Scientist: The surface this binder covers is one side of a helix, with neighbouring strands and loops, on a phosphotransferase from Rhizobium. The binder is a 65-residue minibinder.

The target sequence is MDLSWHSDDVLIDAARLIRRYHDATERLVASPAAHGVGLEAVCHNDLSPCNFVFRAGRPLAIIDFDSASPGPRMHDLGYAAWMWLDLGDDDIEPDLQRRRLTMFCRAYDANVDLPRVVDFIVLRQRILIAQGRRVGDATMERWADDCLQWTIRNLHNAFDTSDTNSGNAALGNV

The starting design is MSLYYIILSLFASFIIFIKDDDFMDELIDKLEEALEDYKNTGNEEEFLKKLEEIKEFSEDFLEEN

Predicted complex (target, then binder):
């Protein structure tokens, strides 16, 4: 299986499975104290394709919860979007990736705040950069930094409704 | 973070989350019951035993489906 490219149907299935997982764990973290610090669900924290079980080419289960902890839903969604879409690959056309990101996030939540998802993608990229530095993994650090620069260049303002229309035409104008 | 959330994070390492509505409901009911029993008794050995049973439930379901 090509881990860098997933069909639209597979992406939708993955996003919906993540949403169902988050919804199912919501009551396990539902307390007034938890809501006051933004704890919404049990985040998996590593929702890349390799942590899903595929049958007949479709994701049907999530595994390897070793890093799981209570947290905001978008902390998982941002990382999953980054990994499932391979955000940062210069060989994939940015307009296509903006459409796929919109589709993936809206399959998770029809009312999702896309600029906020991009903020969490950036956050997860910076966390991985810092981890790469800490453990001396220069390859991981460089890769995550390349993804961060791609994300800033292509996604940071793509969904701002106050300055741009709903399209990405302004970013693609050369 | 409270002791409850630390325990919740630890038990999450035992689960396999499978796309099936009846499974998802039953899994979460089992987890919630195990957490409530631990909260009431403080019995760590029994809590870990229940987590192993929940893991086996999930593994058996995945093999059958």
């Amino acid at each position: 299986m090509d881990l860098s490219w997933h069909s639209d149907d597979v992406l939708i299935d993955a996003a919906r499975l993540i949403r169902r997982y988050h919804d199912a764990t919501e009551r396990l973290v539902a307390s007034p104290a938890a809501h006051g610090v933004g704890l919404e669900a049990v985040c998996h924290n590593d929702l890349s394709p390799c942590n899903f079980v595929f049958r007949a080419g479709r994701p049907l289960a999530i595994i390897d919860f070793d890093s799981a902890s209570p947290g905001p839903r978008m902390h998982d969604l941002g990382y999953a979007a980054w990994m499932w879409l391979d955000l940062g690959d210069d060989d994939i056309e940015p307009d296509l990736q903006r459409r796929r990101l919109t589709m993936f996030c809206r399959a998770y939540d029809a009312n999702v705040d896309l600029p906020r998802v991009v903020d969490f993608i950036v956050l997860r990229q910076r966390i991985l950069i810092a981890q790469g530095r800490r453990v001396g993994d220069a390859t991981m650090e460089r890769w995550a930094d390349d993804c961060l620069q791609w994300t800033i260049r292509n996604l940071h303002n793509a969904f701002d409704t106050s300055d741009t229309n709903s399209g990405n035409a302004a970013l693609g104008n050369v | 973070m409270s002791l409850y959330y630390i325990i919740l994070s630890l038990f999450a390492s035992f689960i396999i989350f499978i796309k099936d509505d009846d499974f998802m409901d039953e899994l979460i009911d089992k987890l919630e019951e195990a957490l409530e029993d631990y909260k009431n008794t403080g019995n760590e050995e029994e809590f870990l035993k229940k987590l192993e049973e929940i893991k086996e439930f999930s593994e058996d379901f995945l093999e059958e489906n």

Colleague: All the structures and binding outcomes here are computed, not measured. Each variant is built on the current lead, the best design so far, and compared with it.

Scientist: Take Ala12→Leu, in the binder's first helix. The alanine only grazes target Val42, Phe65 and Ala68. Would this variant bind better or worse than the starting design?

Colleague: Neither; the prediction is about the same. Leucine reaches target Phe65, but binder Tyr5 loses target Ala34, so gain and loss may cancel. The change is not kept.

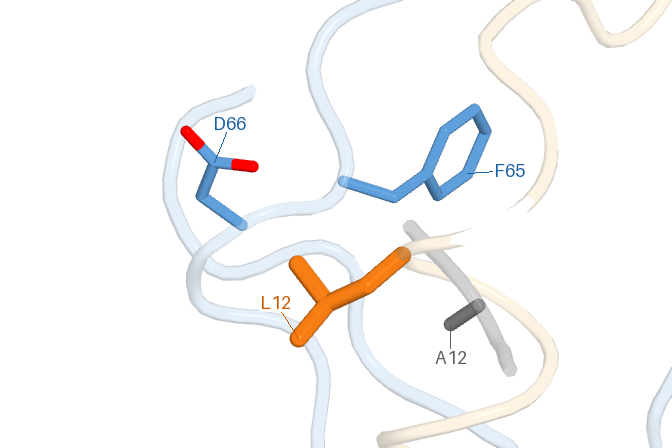
Ala12→Leu near target Phe65 and Asp66, with the old side chain gray, the new one orange and target residues blue. Dashes in these pictures mark polar contacts in a single prediction; the text counts only contacts that most of the models share.

Scientist: Binder Phe17, in a loop, nestles among target Leu17, Arg20, Tyr21, Ala24, Ile62 and Phe65, with a backbone hydrogen bond to Ile62. In which direction does Phe17→Trp push binding?

Colleague: Nowhere; predicted binding stays put. Tryptophan keeps the backbone bond and touches target Tyr21, Ala24 and Ile62. This mostly hydrophobic pocket seems to tolerate a larger ring without rewarding it, so phenylalanine stays.

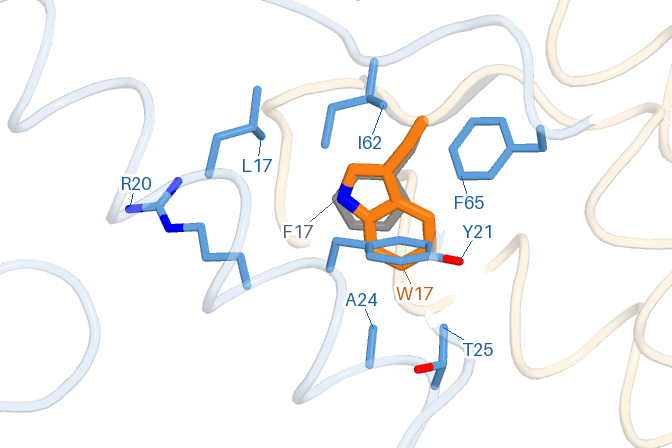
Phe17→Trp among target Leu17, Arg20, Tyr21, Ala24, Ile62 and Phe65.

Scientist: Now Ile15→Pro, Lys19→Asp and Leu62→Ile together. Binder Ile15 touches target Phe65. Lys19 lies against target Leu17 and Leu60, pairing backbones with the latter, and Leu62 touches and hydrogen-bonds to target Arg55. Does the variant hold on as well as before?

Colleague: Yes, just as well, by prediction. The binder shifts, and Asp19 forms a salt bridge with target Arg20 but lacks the backbone pairing. Pro15 only brushes the target, and binder Ile62 has no lasting contact. Gains may offset losses, and none of these changes is carried forward.

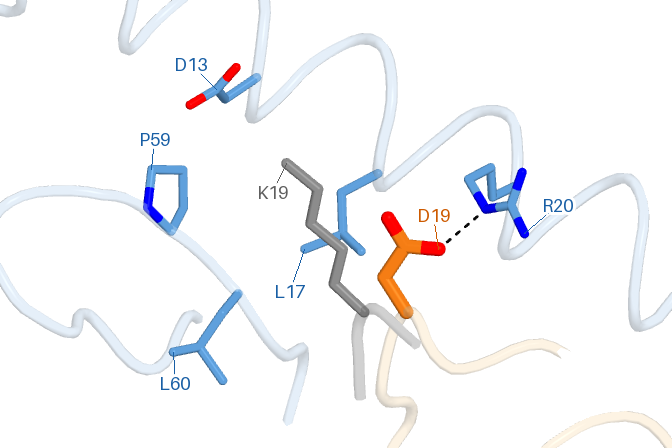
Lys19→Asp with target Asp13, Leu17, Arg20 and Leu60.

Scientist: Next, Lys19→Asp with Leu31→Ala and Glu56→Gln. Lys19 again starts against target Leu17 and Leu60, while the other two make no steady contact. True or false: this makes a weaker binder.

Colleague: False, it is predicted to bind far more strongly, and it becomes the current lead. The binder shifts, and Asp19 bridges to target Arg20 while keeping the backbone bond to Leu60. Ala31 meets target Leu28, and Gln56 stays off the interface. An acid plausibly suits a neighbouring arginine better than lysine does, but this variant alone cannot apportion the credit.

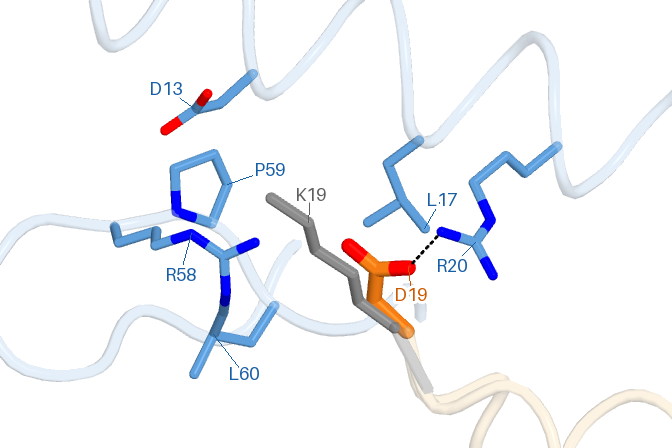
Lys19→Asp with target Leu17, Arg20, Arg58 and Leu60.

Scientist: Ile28, in the binder's second helix, rests against target Ala24, Arg27 and Leu28. Estimate whether Ile28→Phe improves, impairs or maintains binding.

Colleague: It likely impairs it. The ring reaches target Thr25 and the backbone hydrogen-bonds to Arg27, but binder Phe17 loses target Ala24, and binder Glu32 loses target Leu28. A rigid ring may crowd its neighbours. The current lead stands.

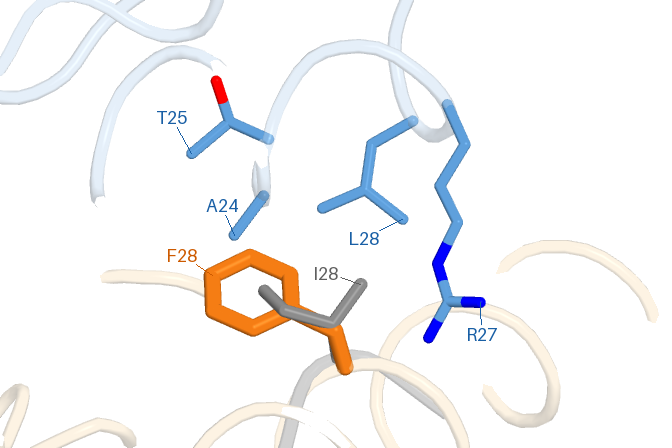
Ile28→Phe against target Ala24, Thr25, Arg27 and Leu28.

Scientist: Binder Asp21, early in that helix, forms a salt bridge with target Arg20. Would Asp21→Trp bind better or worse?

Colleague: Far worse, in the prediction. Tryptophan lies against the arginine without pairing with its charge, and binder Ile28 loses target Leu28. A bulky, uncharged ring probably suits this polar spot poorly, so aspartate remains.

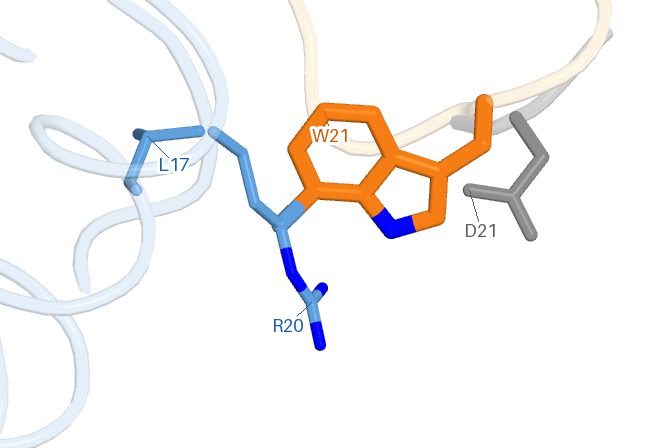
Asp21→Trp beside target Leu17 and Arg20.

Scientist: In the current lead, binder Phe17 touches target Leu17, Tyr21, Ala24 and Phe65. Which way does Phe17→Tyr push binding?

Colleague: Steeply downward, as modelled. Tyrosine keeps the backbone bond to target Ile62 but loses Ala24, and the binder shifts. Since tryptophan was tolerated in the starting design, I suspect the cost of burying a hydroxyl more than size alone. Phenylalanine stays.

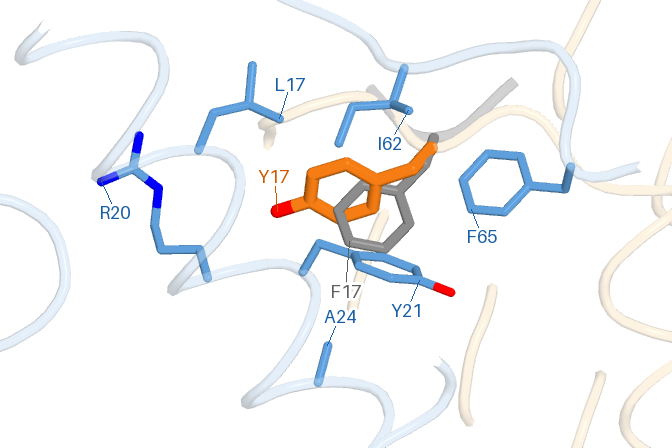
Phe17→Tyr among target Leu17, Tyr21, Ala24, Ile62 and Phe65.

Scientist: Binder Asp19 touches target Leu17 and Leu60 and bridges to Arg20. With Asp19→Tyr, does the binder hold on as well?

Colleague: No, its predicted hold is far weaker. Tyrosine keeps the backbone bond to target Leu60 and leans on Leu17 and Arg20, but the salt bridge is gone, and binder Met24 also loses that arginine. The negative charge appears to matter, and aspartate is retained.

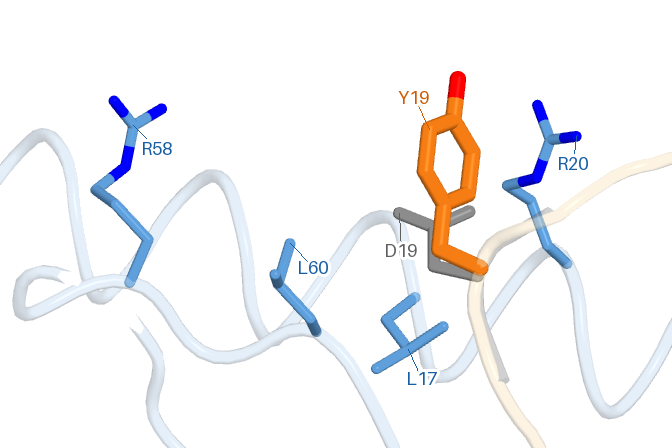
Asp19→Tyr with target Leu17, Arg20, Arg58 and Leu60.

Scientist: Phe11, in the binder's first helix, sits among target Tyr21, Thr25, Leu28, Val42, Phe65 and Ala68. True or false: Phe11→Tyr weakens binding.

Colleague: True, it is predicted to become much weaker. The ring leaves target Tyr21, Thr25 and Phe65 and meets Ser69 and Pro70. The hydroxyl probably keeps it from seating in this largely nonpolar hollow. The change is dropped.

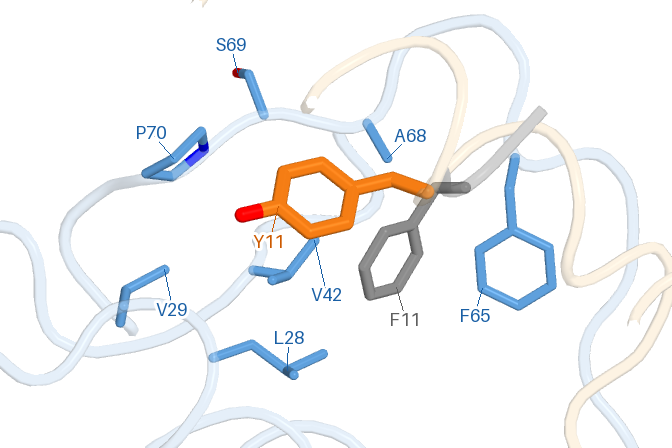
Phe11→Tyr with target Leu28, Val42, Phe65, Ala68, Ser69 and Pro70.

Scientist: Binder Glu32 lies along target Arg27 and Leu28, forming a salt bridge with the arginine. What is your estimate for Glu32→Tyr?

Colleague: It likely impairs binding severely. Tyrosine touches the same target residues but cannot make the salt bridge, which suggests that covering the arginine is no substitute for matching its charge. Glutamate stays.

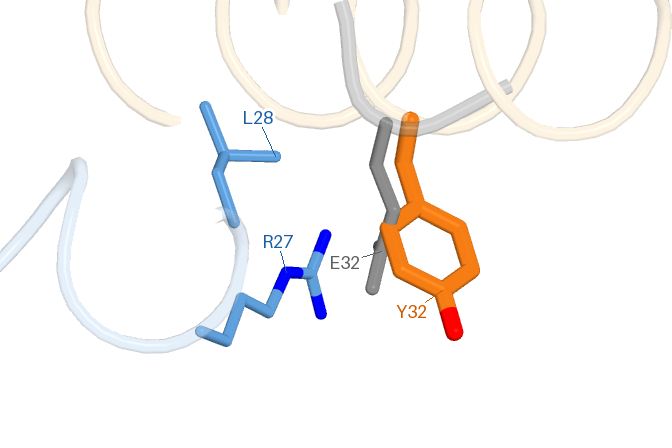
Glu32→Tyr beside target Arg27 and Leu28.

Scientist: Binder Ala31 touches target Leu28, and Ala31→Leu restores the original residue. Better or worse than the current lead?

Colleague: Far worse, by prediction. Leucine still touches target Leu28, but binder Ile7 loses target Ser69 and Pro70, and binder Phe11 loses target Ala68. This isolates one of the earlier combined changes and supports keeping alanine, whose small size may let the first helix settle against the target.

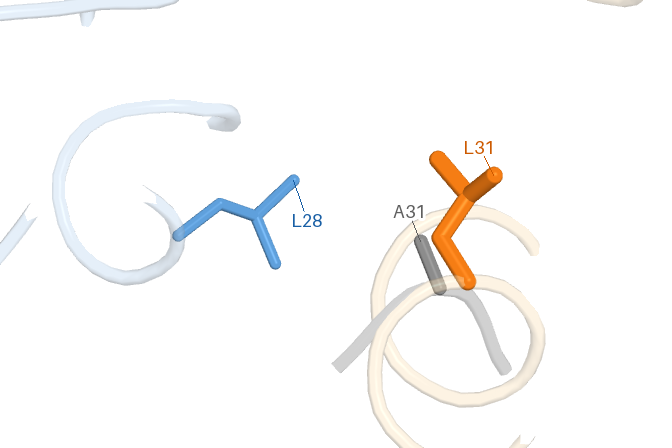
Ala31→Leu next to target Leu28.

Scientist: Consider Tyr4→Trp, Asp21→Gln and Ile28→Ala together. Binder Tyr4 touches target Ser69 and Pro70, Asp21 bridges to target Arg20, and Ile28 covers target Ala24, Arg27 and Leu28. In which direction does binding move?

Colleague: Sharply downward in the prediction. The binder shifts, Trp4 moves to target Ala33 and Ala34, Gln21 makes no steady contact, and Ala28 only skims target Arg27. Lost packing and lost charge could both contribute, so no single change takes the blame. None is kept.

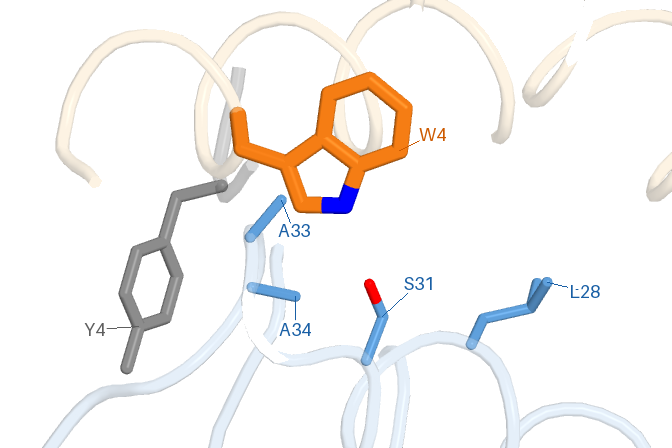
Tyr4→Trp with target Leu28, Ser31, Ala33 and Ala34.

Scientist: Now Phe11→Leu, Phe17→Tyr and Glu32→Trp. The binder's phenylalanines occupy their pockets around target Tyr21 and Phe65, and Glu32 pairs with target Arg27. Does this variant hold on as well?

Colleague: No, it is expected to hold on far less well. The binder shifts, Leu11 has no lasting contact, Tyr17 again misses target Ala24, and Trp32 touches target Arg27 without a salt bridge. Phe17→Tyr was costly alone, so the others' shares are unclear. The current lead stands.

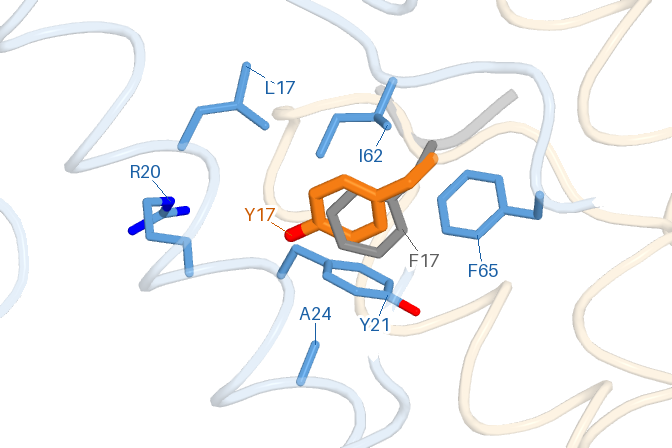
Phe17→Tyr with target Leu17, Arg20, Tyr21, Ala24, Ile62 and Phe65.

Scientist: In the current lead, binder Leu8 touches target Ser67. True or false: Leu8→Glu makes a weaker binder.

Colleague: False, it is predicted to bind more strongly, and this variant becomes the current lead. Glutamate only brushes target Ala68 and Ser69, so the contacts don't explain the gain. Perhaps a polar side chain suits this serine-lined edge better.

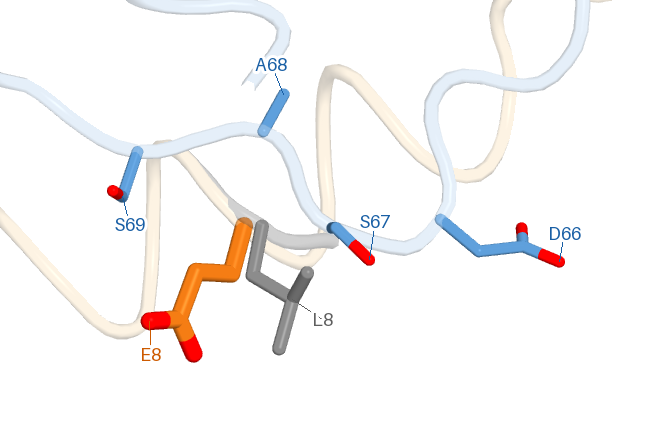
Leu8→Glu near target Asp66, Ser67, Ala68 and Ser69.

Scientist: Binder Ile28 still rests on target Ala24, Arg27 and Leu28. Does Ile28→Met improve, impair or maintain binding?

Colleague: It likely maintains it. Methionine touches target Ala24 and Thr25 and makes a backbone hydrogen bond to Arg27, much as phenylalanine did. Its flexibility may spare it the ring's penalty, but with no gain, isoleucine stays.

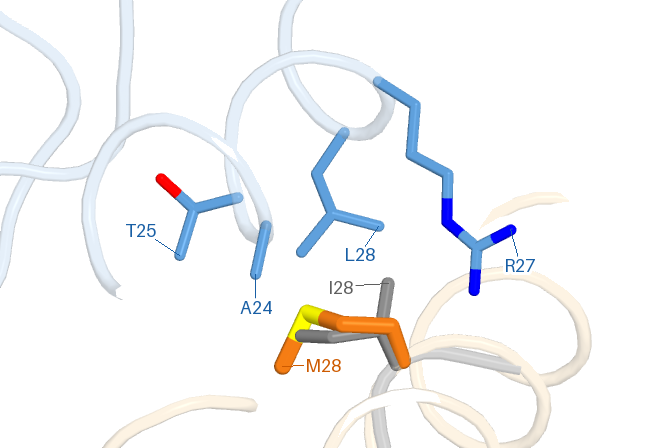
Ile28→Met against target Ala24, Thr25, Arg27 and Leu28.

Scientist: Binder Leu3 has no steady contact with the target. Would Leu3→Arg bind better or worse?

Colleague: Neither; predicted binding is about the same. Arginine hydrogen-bonds to the backbone of target Leu28, but such a bond at the rim may do little more than replace one to water. It is not carried forward.

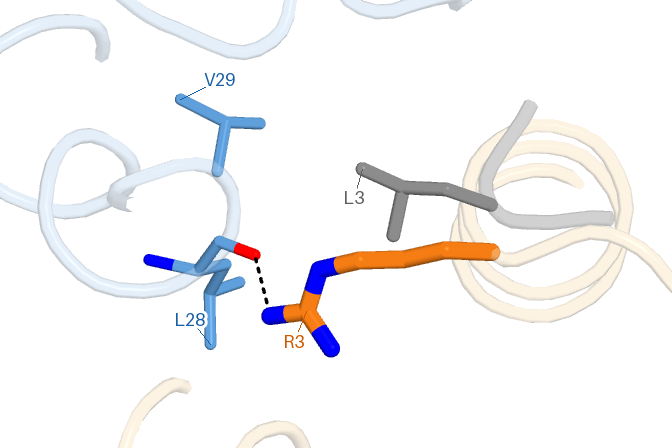
Leu3→Arg near target Leu28 and Val29.

Scientist: Binder Phe17 now contacts target Leu17, Arg20, Tyr21, Ala24 and Phe65, and pairs backbones with Ile62. Where does Phe17→His push binding?

Colleague: Far downward, in the prediction. Histidine loses the pocket and the backbone bond, and merely grazes target Ala61. As with tyrosine, a more polar ring seems poorly suited to burial here. Phenylalanine remains.

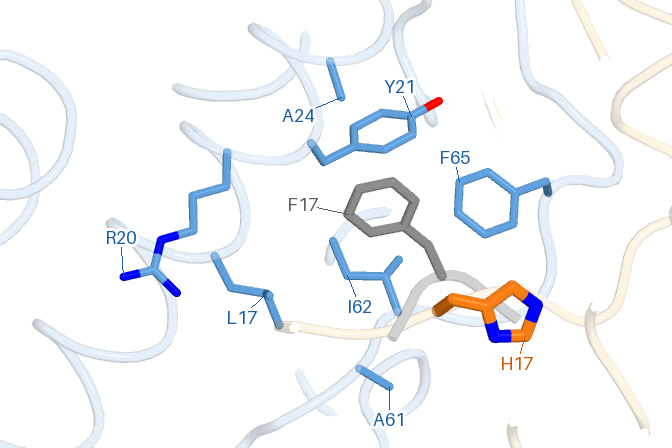
Phe17→His with target Leu17, Tyr21, Ala24, Ala61, Ile62 and Phe65.

Scientist: Suppose Phe17→His comes with Ile15→Val and Ile18→Val. Binder Phe17 fills its pocket, Ile15 skims target Ile63 and Asp64, and Ile18 skims target Leu60 and Ala61. Does the binder hold on as well as the current lead?

Colleague: No, the modelled hold is far weaker. His17 is again out of the pocket, and Val15 touches target Ile63. Val18 moves against target Leu17, Tyr21, Ala61 and Ile62, pairing backbones with Leu60. The loop appears to slip along the strand, with valine an inadequate stand-in for the ring. These changes are discarded.

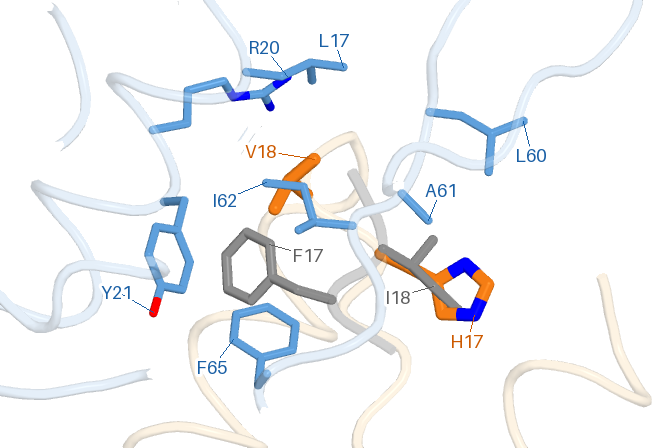
Phe17→His and Ile18→Val with target Leu17, Tyr21, Leu60, Ala61 and Ile62.

Scientist: In the current lead, binder Asp21 no longer makes a steady target contact. True or false: Asp21→Glu weakens binding.

Colleague: False; predicted binding barely shifts. Glutamate makes no lasting contact either, and it preserves the negative charge near target Arg20, which may be why it is tolerated. Aspartate stays.

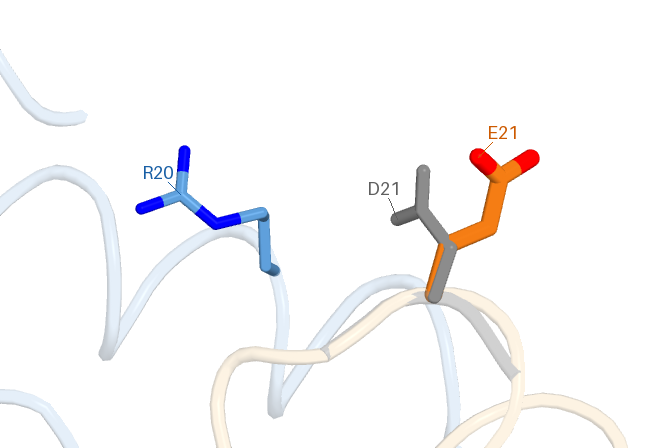
Asp21→Glu near target Arg20.

Scientist: Which design is best overall?

Colleague: The one carrying Leu8→Glu, Lys19→Asp, Leu31→Ala and Glu56→Gln. It is predicted to bind far better than the starting design, with a confidently modelled interface.

Its sequence is MSLYYIIESLFASFIIFIDDDDFMDELIDKAEEALEDYKNTGNEEEFLKKLEEIKQFSEDFLEEN

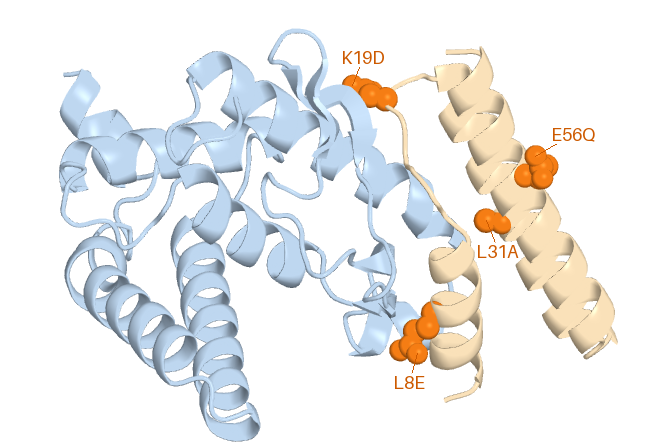
The final complex, with the target pale blue, the binder pale orange and side chains that differ from the start as orange spheres.

Scientist: So what does this target want from a binder?

Colleague: The predictions favor phenylalanine at binder positions 11 and 17, seated in the hydrophobic pockets around target Tyr21 and Phe65, with the binder's loop pairing backbones with target Leu60 and Ile62. They favor acids facing the target's arginines: Asp19 for Arg20, and Glu32 for Arg27, which binder Asp29 also bridges. Near target Leu28, they prefer isoleucine or methionine at binder position 28 and a small alanine at 31. Glutamate outdoes leucine at position 8, for uncertain reasons.

They argue against tyrosine at binder position 11, tyrosine or histidine at 17, aromatic rings at 19, 21, 28 or 32, and leucine at 31. An extra contact at the rim, as from position 3 or 12, brings no predicted gain by itself.